Engineer: The target is a SpoVG family protein from bacteria, and the binder is a nanobody. Both chains are numbered sequentially.

Target sequence: MKDAIISEIQIVPIKPKDGLVGFVSFVLNGWFYLGSIGIYTRLDGNYRLTYPTKDSRNIFYPINREISDAIEKQVIIKFEEVTKPYDRHYKVDSR

Starting nanobody: DVQLVESGGGLVHPGGSLRLSCAASGRTSGLRFMGWFRQAPGKDREFVAAIRWKYDIPYYADSVQGRFTISRDNDKNSVYLQMNSLKPEDTAVYYCAAARRASRYFPPEQFDYWGRGTQVTVSS

The predicted pose of the binder on its target:
Amino acid sequence: MKDAIISEIQIVPIKPKDGLVGFVSFVLNGWFYLGSIGIYTRLDGNYRLTYPTKDSRNIFYPINREISDAIEKQVIIKFEEVTKPYDRHYKVDSR
Amino acid sequence: DVQLVESGGGLVHPGGSLRLSCAASGRTSGLRFMGWFRQAPGKDREFVAAIRWKYDIPYYADSVQGRFTISRDNDKNSVYLQMNSLKPEDTAVYYCAAARRASRYFPPEQFDYWGRGTQVTVSS
């Protein structure tokens, strides 16, 4: 199994506001703790990460598409694990 | 404008395996999820598994977790359900379904397109 480049992923879910559903922090490759990353839903139900900004400029962000996708995939998996209790109504019979 | 065709159903003994396929054709570029529901006689249609198009993230009903594996082939717009360790309670008509909007709740109403279904029978 290929390990992710991030570890110690921590999700802070919030009540949805304008598409924002939570924040994430993690350790990048054992080198840096990175936090204050927003998690948004899109209208099609997919997720997007928003990296922190100051004065309309990103403070940090991935510059490699493959790394960006790998981070986003791992964050989505963890986010859905953390919020899984809200998904337990997913039964045809319980409709 | 999207057509889903299932195949691979059949009769198998308990403990056996089957692999279902679902081929999508038509206007498939906007699909976000494809997956499988099943319906046993006298019961409501229930979620089995789905795969999110972005990153191929799989989702499973608790009743099939660890026994079934969903996967897809991007080149053929096809989704597969590998069913291992089959039990009599898995007997049902299996329906392929697809959605243009992602919802991790997977109610049948969120799926825009459905196949005709393929029978799976697990019997001694």
């Amino acid at each position: 199994m290929k390990d992710a480049i991030i570890s110690e992923i921590q999700i802070v879910p919030i009540k949805p506001k304008d598409g924002l559903v939570g924040f994430v922090s993690f350790v990048l490759n054992g080198w840096f703790y990175l936090g204050s990353i927003g998690i948004y839903t899109r209208l099609d139900g997919n997720y997007r990460l928003t990296y922190p900004t100051k004065d309309s400029r990103n403070i940090f962000y991935p510059i490699n598409r493959e790394i960006s996708d790998a981070i986003e995939k791992q964050v989505i998996i963890k986010f859905e694990e953390v919020t899984k209790p809200y998904d337990r109504h997913y039964k045809v019979d319980s409709r | 404008d999207v057509q889903l065709v299932e195949s691979g159903g059949g009769l198998v003994h308990p403990g056996g395996s089957l692999r279902l396929s679902c081929a999508a054709s038509g206007r498939t570029s906007g699909l976000r999820f494809m997956g499988w529901f099943r319906q046993a006689p006298g019961k409501d249609r229930e979620f089995v598994a789905a795969i999110r198009w972005k990153y191929d993230i799989p989702y499973y009903a608790d009743s099939v977790q660890g026994r079934f594996t969903i996967s897809r082939d991007n080149d053929k717009n096809s989704v597969y359900l590998q069913m291992n360790s089959l039990k009599p309670e898995d007997t049902a008509v299996y329906y392929c379904a697809a959605a243009r909007r992602a919802s991790r709740y997977f109610p049948p109403e969120q799926f825009d397109y459905w196949g005709r279904g393929t029978q799976v029978t697990v019997s001694s």

Every structure and every verdict on binding discussed here is computed; nothing has been measured at the bench. The first variant carries Gly30 to Ser, in CDR1. How does it compare with the start?

Analyst: Predicted affinity is higher, so this variant becomes the incumbent. The contacts don't explain why. Neither the binder's old Gly30 nor its new Ser30 holds a lasting contact with the target. Serine adds a small polar side chain and usually makes the backbone less flexible than glycine does, but whether either matters here is open.

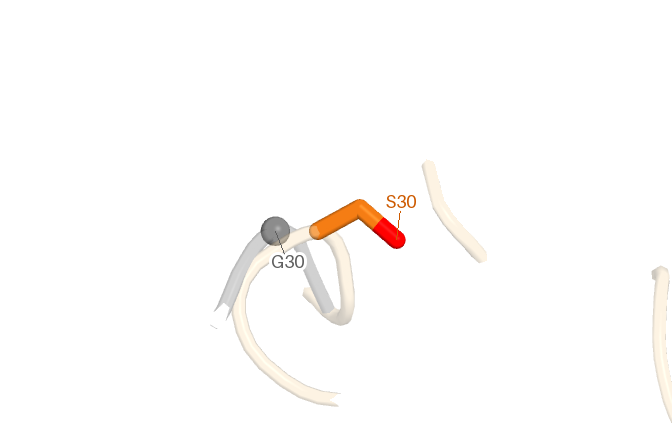
Close-up of Gly30 to Ser, with the old side chain gray and the new one orange; no target residue, which would be blue, is close enough to be drawn. Throughout, dashed lines are the polar contacts of just the one model drawn; the description keeps to bonds found in a majority of the models.

Engineer: The next change is Pro58 to Thr, in CDR2.

Analyst: Predicted affinity is essentially unchanged, and the incumbent stays. Residue 58 has no lasting contact with the target as proline or as threonine. The one difference is elsewhere: the binder's Tyr105, in CDR3, no longer rests against the target's Asp87. Since the prediction hardly moves, that contact probably contributes little.

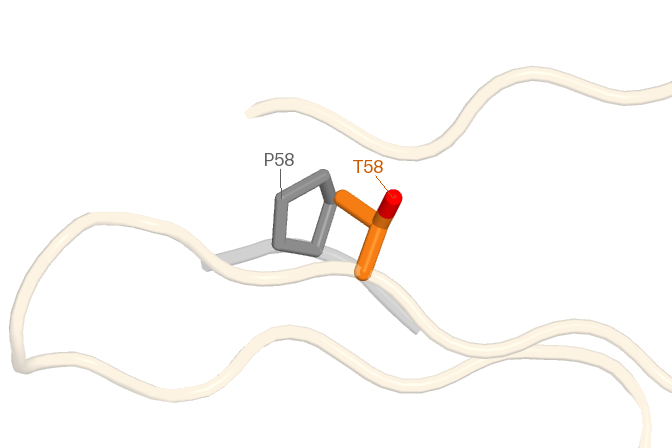
Close-up of Pro58 to Thr; no target residue is close enough to be drawn.

Engineer: Now two changes together in CDR3: Ala102 to Ser and Tyr105 to Trp.

Analyst: This variant scores below the incumbent in the predictions and is dropped. On paper its contacts look richer. Ala102 pairs backbone to backbone with the target's Asp44 and sits against Gly45; Ser102 keeps both and adds a hydrogen bond to Asn46. Trp105 still touches Asp87 and now reaches Pro85 too. So the contacts don't explain the loss, and with two changes made at once, neither can be blamed.

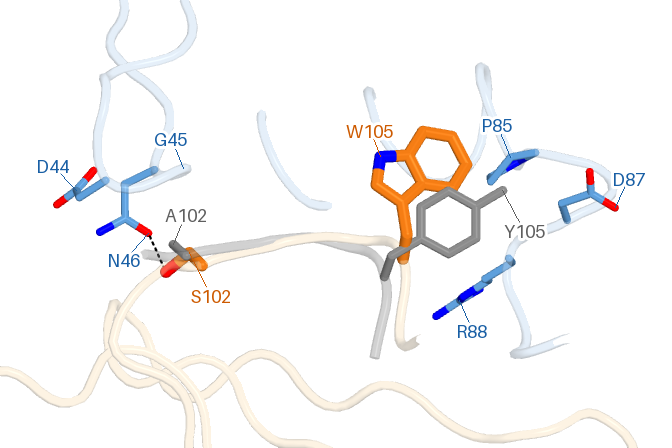
Close-up of Ala102 to Ser and Tyr105 to Trp, with target residues Asp44, Gly45, Asn46, Pro85, Asp87 and Arg88.

Engineer: Ala102 to Ser returns in another pair, this time with Arg104 to Val, also in CDR3.

Analyst: It is expected to be a much weaker binder, and the incumbent remains. The model no longer places this variant on the target with any confidence, so its new contacts can't be read. In the incumbent, Arg104 lies against Glu80 and Thr83 and hydrogen-bonds to Thr83's backbone. Valine is short, uncharged and unable to hydrogen-bond through its side chain, which may be part of the trouble, though the pair leaves the blame shared.

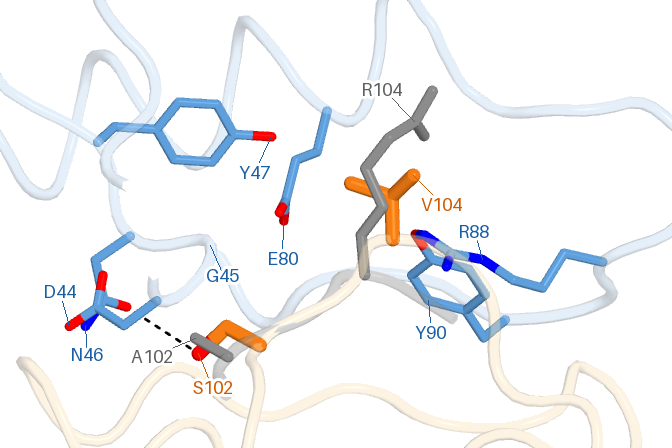
Close-up of Arg104 to Val and Ala102 to Ser, with target residues Asp44, Gly45, Asn46, Tyr47, Glu80, Arg88 and Tyr90.

Engineer: Another pair: Arg32 to Lys in CDR1 and Ile57 to Lys in CDR2.

Analyst: Predicted affinity falls sharply, and the incumbent holds. Again the model finds no trustworthy placement. Before the change, Arg32 forms a salt bridge with the target's Asp44, while Ile57 nestles against Lys73, Ile76 and Ile77. Lysine at 32 keeps the positive charge; lysine at 57 puts a charge beside two greasy isoleucines and another lysine. That makes position 57 the likelier culprit, but the pair doesn't prove it.

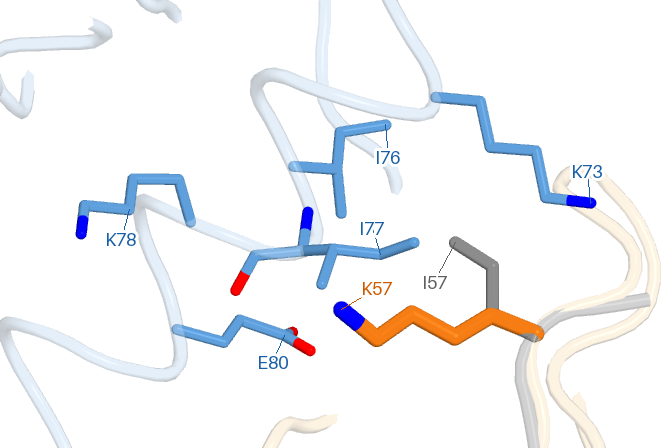
Close-up of Ile57 to Lys, the variant laid onto the earlier design's pose, with target residues Lys73, Ile76, Ile77, Lys78 and Glu80.

Engineer: A single change next, Gln110 to Arg, towards the end of CDR3.

Analyst: The variant scores level with the incumbent in the predictions, so nothing is carried forward. Neither glutamine nor arginine keeps a contact with the target at 110. An added charge with no partner on the target would be expected to do little, and that fits.

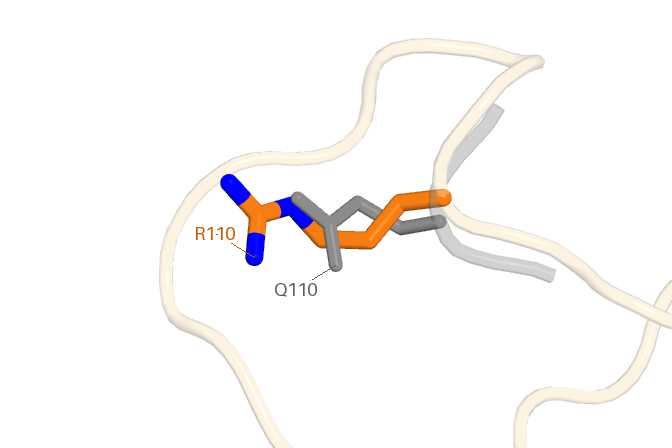
Close-up of Gln110 to Arg; no target residue is close enough to be drawn.

Engineer: Tyr59 to Asn, in CDR2?

Analyst: This one is predicted to impair binding, and the incumbent stays. Tyr59 lies against the target's Glu80 and hydrogen-bonds to it. Asn59 does neither. Asparagine is polar but much smaller, so it probably falls short. Tyr105 also loses its touch on Asp87, but the same loss came with threonine at 58 at no predicted cost, so it is a weak explanation here.

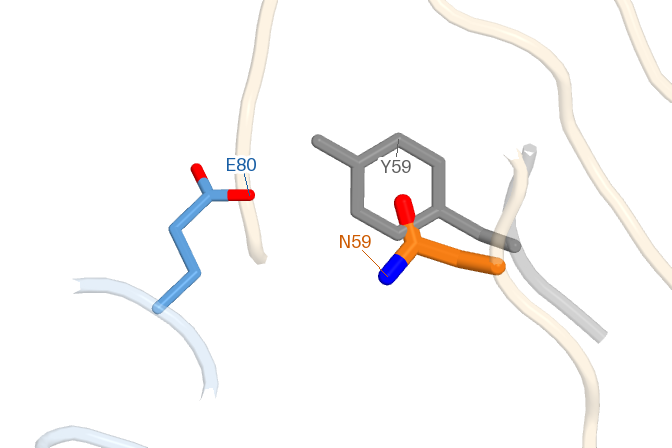
Close-up of Tyr59 to Asn, with target residue Glu80.

Engineer: Two changes in different loops: Trp53 to Phe in CDR2 and Arg101 to Ile in CDR3.

Analyst: Predicted affinity rises, and both changes are carried forward in a new incumbent. Residue 53 has no lasting contact with the target before or after. Arg101 had hydrogen-bonded to the backbone of the target's Leu43; Ile101 gives that up for light, passing contact with Leu43, Asp44 and Gly45. That bond therefore seems dispensable. Which change brings the gain can't be told from the pair.

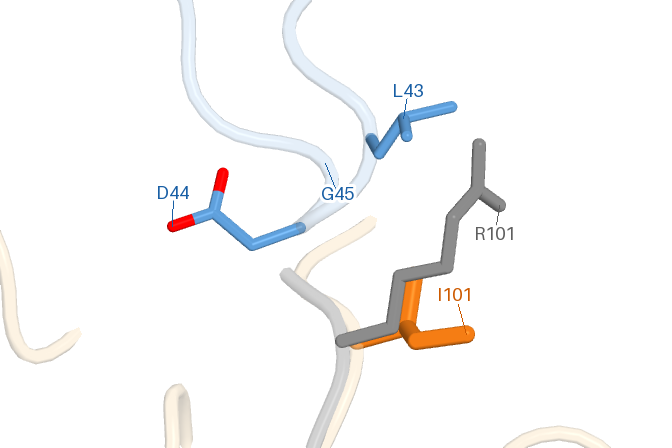
Close-up of Arg101 to Ile, with target residues Leu43, Asp44 and Gly45.

Engineer: CDR2 again, with Ile57 to Phe and Tyr59 to Lys.

Analyst: It is expected to be a far weaker binder than the incumbent, which stays. The model has no dependable placement to offer. What is at stake is clear, though: Ile57's contact with Lys73, Ile76 and Ile77, and Tyr59's hydrogen bond and packing on Glu80. Lysine has the opposite charge to Glu80, yet that attraction evidently doesn't rescue the pair. Phenylalanine, bulkier than isoleucine, may also fit poorly, so the fault can't be assigned.

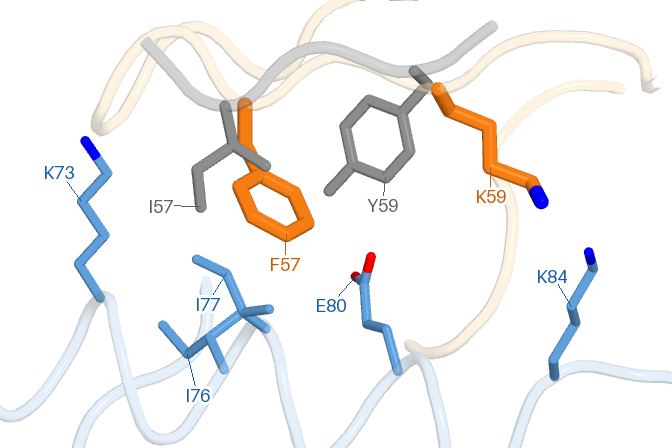
Close-up of Ile57 to Phe and Tyr59 to Lys, with target residues Lys73, Ile76, Ile77, Glu80 and Lys84.

Engineer: What about Ala102 to Lys, alone?

Analyst: Predicted affinity is much lower, and the incumbent is kept. The backbone pairing between residue 102 and the target's Asp44 disappears, leaving only slight contact with Gly45. The whole binder settles differently, and Arg32 no longer rests against Asp44. Lysine could in principle attract Asp44, so size is the better guess: a long side chain seems not to fit where alanine sits close to the target.

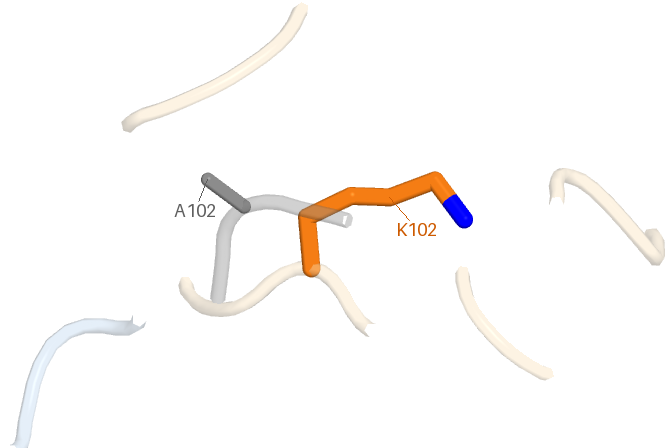
Close-up of Ala102 to Lys, the old binder laid onto the new pose; no target residue is close enough to be drawn.

Engineer: One position earlier, Ile101 to Lys.

Analyst: The predictions put this variant on a par with the incumbent, so it isn't adopted. Ile101 only grazes Leu43, Asp44 and Gly45, whereas Lys101 lies more firmly against Asp44 and Gly45. The extra contact brings no predicted gain. Position 101 seems to tolerate either a greasy or a positively charged side chain.

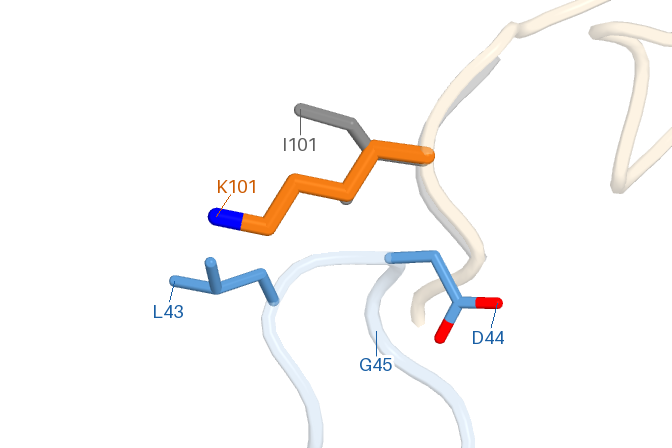
Close-up of Ile101 to Lys, with target residues Leu43, Asp44 and Gly45.

Engineer: Now Arg52 to Lys in CDR2, together with Ile101 to Arg.

Analyst: The variant scores below the incumbent in the predictions and goes no further. Arg52 does several jobs: it hydrogen-bonds to Gly45's backbone and to Asn46, lies against Tyr47, and forms a salt bridge with Glu80. Lys52 keeps only the salt bridge. Arg101, meanwhile, regains the hydrogen bond to Leu43's backbone and rests on Asp44. The binder also shifts, and Ile57 loses its packing on Ile76. Lysine offers fewer hydrogen bonds than arginine, a plausible cause, though the second change clouds it.

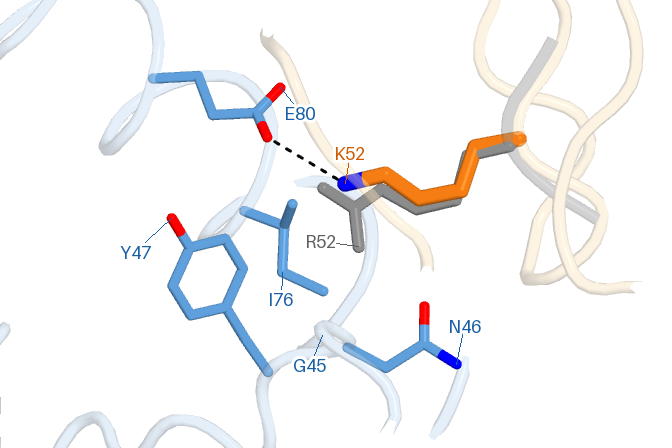
Close-up of Arg52 to Lys, with target residues Gly45, Asn46, Tyr47, Ile76 and Glu80.

Engineer: Arg104 to Ile, on its own this time?

Analyst: This is predicted to impair binding severely, and the incumbent stands. Arg104 hydrogen-bonds to the backbones of Glu80 and Thr83 and to Thr83's side chain, and packs on both residues. Ile104 touches Glu80 and Lys84, and its backbone bonds to Tyr90, but its side chain can't make hydrogen bonds. Losing those is the likely cost. The binder shifts as well.

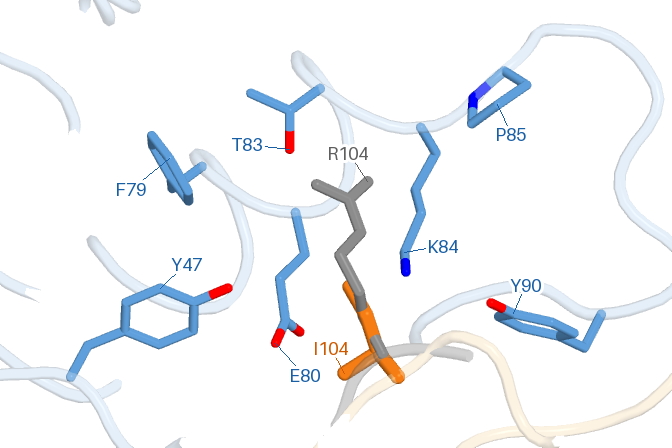
Close-up of Arg104 to Ile, with target residues Tyr47, Phe79, Glu80, Thr83, Lys84, Pro85 and Tyr90.

Engineer: Back to CDR1, with Phe33 to Met.

Analyst: It is expected to be a stronger binder, and it becomes the incumbent. As with residue 30, no lasting target contact is seen before or after, so the interface doesn't explain the gain. Methionine is greasy like phenylalanine but more flexible, and it might support the loops differently; that is only a guess.

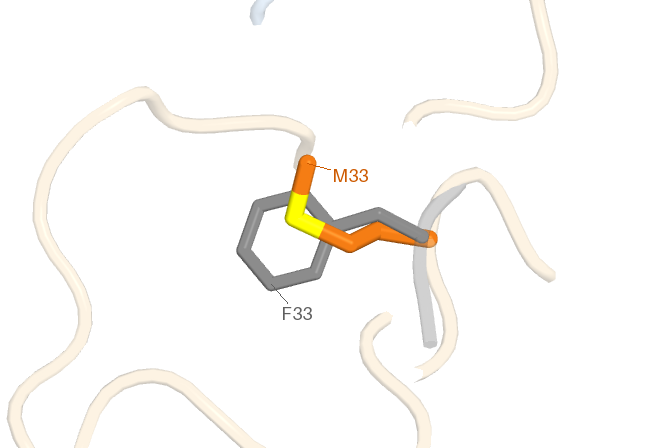
Close-up of Phe33 to Met; no target residue is close enough to be drawn.

Engineer: Next, Arg52 to Gly with Ile101 to Ser.

Analyst: Predicted affinity drops steeply, so the incumbent is unchanged. Gly52 has no side chain, and every contact Arg52 made with Gly45, Asn46 and Glu80 goes. Ser101 keeps only a faint touch on Asp44, and Arg104 loses its hydrogen bond to Glu80's backbone. The emptied position 52 is the most obvious loss, but the two changes weren't separated.

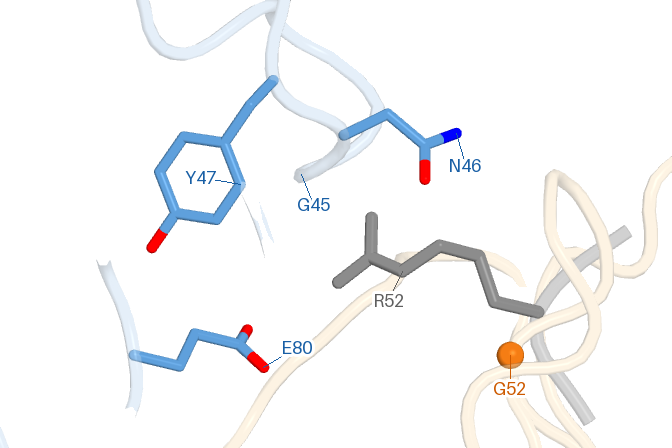
Close-up of Arg52 to Gly, with target residues Gly45, Asn46, Tyr47 and Glu80.

Engineer: Tyr59 to Leu?

Analyst: The variant scores far below the incumbent in the predictions and is set aside. Leu59 merely grazes Glu80, where Tyr59 packs and hydrogen-bonds. Leucine has bulk but no polar group to offer an acidic residue, which probably hurts. The binder also moves, and Arg104 again loses its bond to Glu80's backbone.

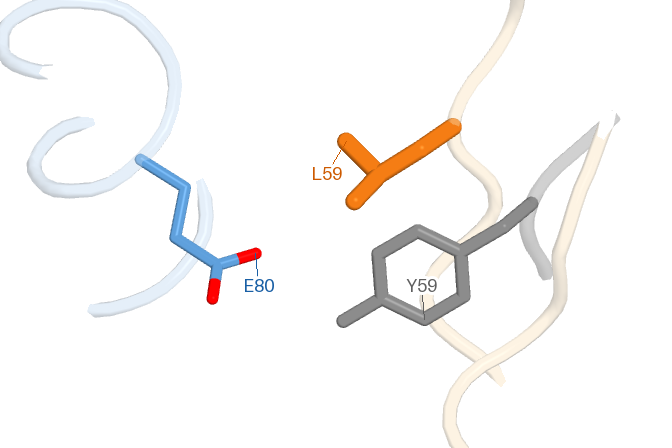
Close-up of Tyr59 to Leu, with target residue Glu80.

Engineer: And Arg104 to Phe?

Analyst: Predicted affinity is lower, and the incumbent stays in place. Phe104 packs on Glu80, Thr83 and Lys84, so contact isn't lacking. What vanishes is the hydrogen bonding to Glu80's backbone and to Thr83, which an aromatic ring doesn't replace. The binder shifts too, bringing Ile57 against Lys73.

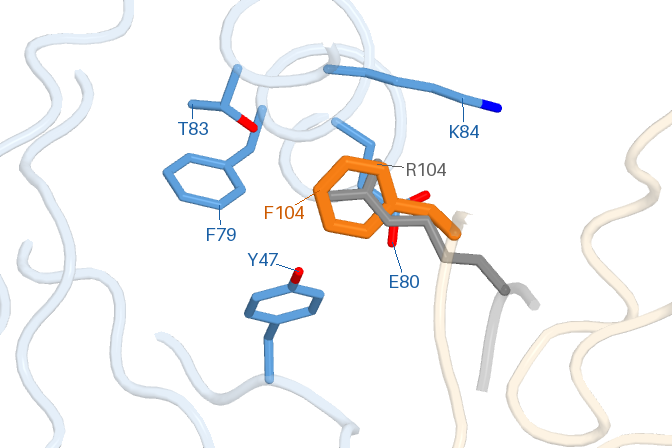
Close-up of Arg104 to Phe, with target residues Tyr47, Phe79, Glu80, Thr83 and Lys84.

Engineer: Which design finishes on top, then?

Analyst: The one with Phe33 to Met, which also carries Gly30 to Ser, Trp53 to Phe and Arg101 to Ile. It is predicted to bind far more strongly than the start.

Best design: DVQLVESGGGLVHPGGSLRLSCAASGRTSSLRMMGWFRQAPGKDREFVAAIRFKYDIPYYADSVQGRFTISRDNDKNSVYLQMNSLKPEDTAVYYCAAARIASRYFPPEQFDYWGRGTQVTVSS

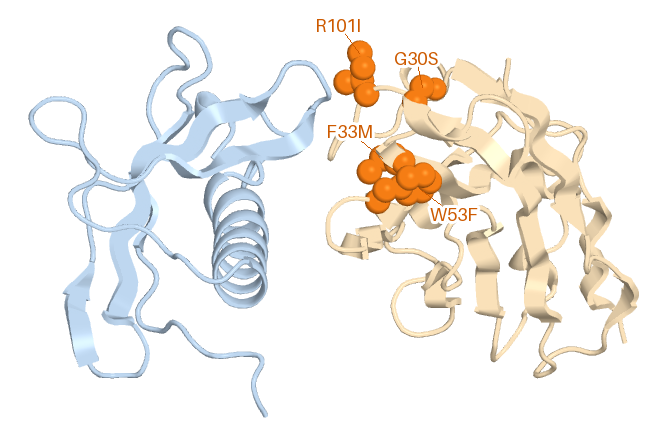
The whole final complex, target pale blue and binder pale orange, with the side chains that differ from the start as orange spheres.

Engineer: What does this target want from a binder?

Analyst: The predictions favor polar and positively charged side chains set against an acidic surface, with one greasy spot. Arginine at 104 has the clearest support: isoleucine and phenylalanine each lose out alone, although both still pack, so hydrogen bonding to Glu80 and Thr83 seems to matter. Tyrosine at 59 suits Glu80 by being both large and polar; asparagine and leucine each lack one of those traits and fare worse.

Arginine at 52 looks valuable for linking Gly45, Asn46 and Glu80, though lysine and glycine were tried there only alongside changes at 101. Position 57 appears to want isoleucine against Ile76 and Ile77; lysine and phenylalanine both failed there, but always with a partner change. Position 102 should stay small: lysine is strongly disfavored, and serine remains unresolved because it never appeared alone.

Arg32 with Asp44, Lys54 with Glu72 and Asn46, and Tyr55 with Asp69, Glu72, Lys73 and Ile76 all persist in the final model. They are worth keeping, but 54 and 55 were never varied, and 32 only within a pair.

Position 101 is more forgiving, accepting isoleucine or lysine about equally. Changes at 30 and 33 raise predicted affinity without touching the target, so residues behind the interface deserve attention too, even when the contacts can't say why. Above all, avoid trading hydrogen bonds to Glu80 and Thr83 for greasy bulk, and don't judge a change by its number of contacts alone.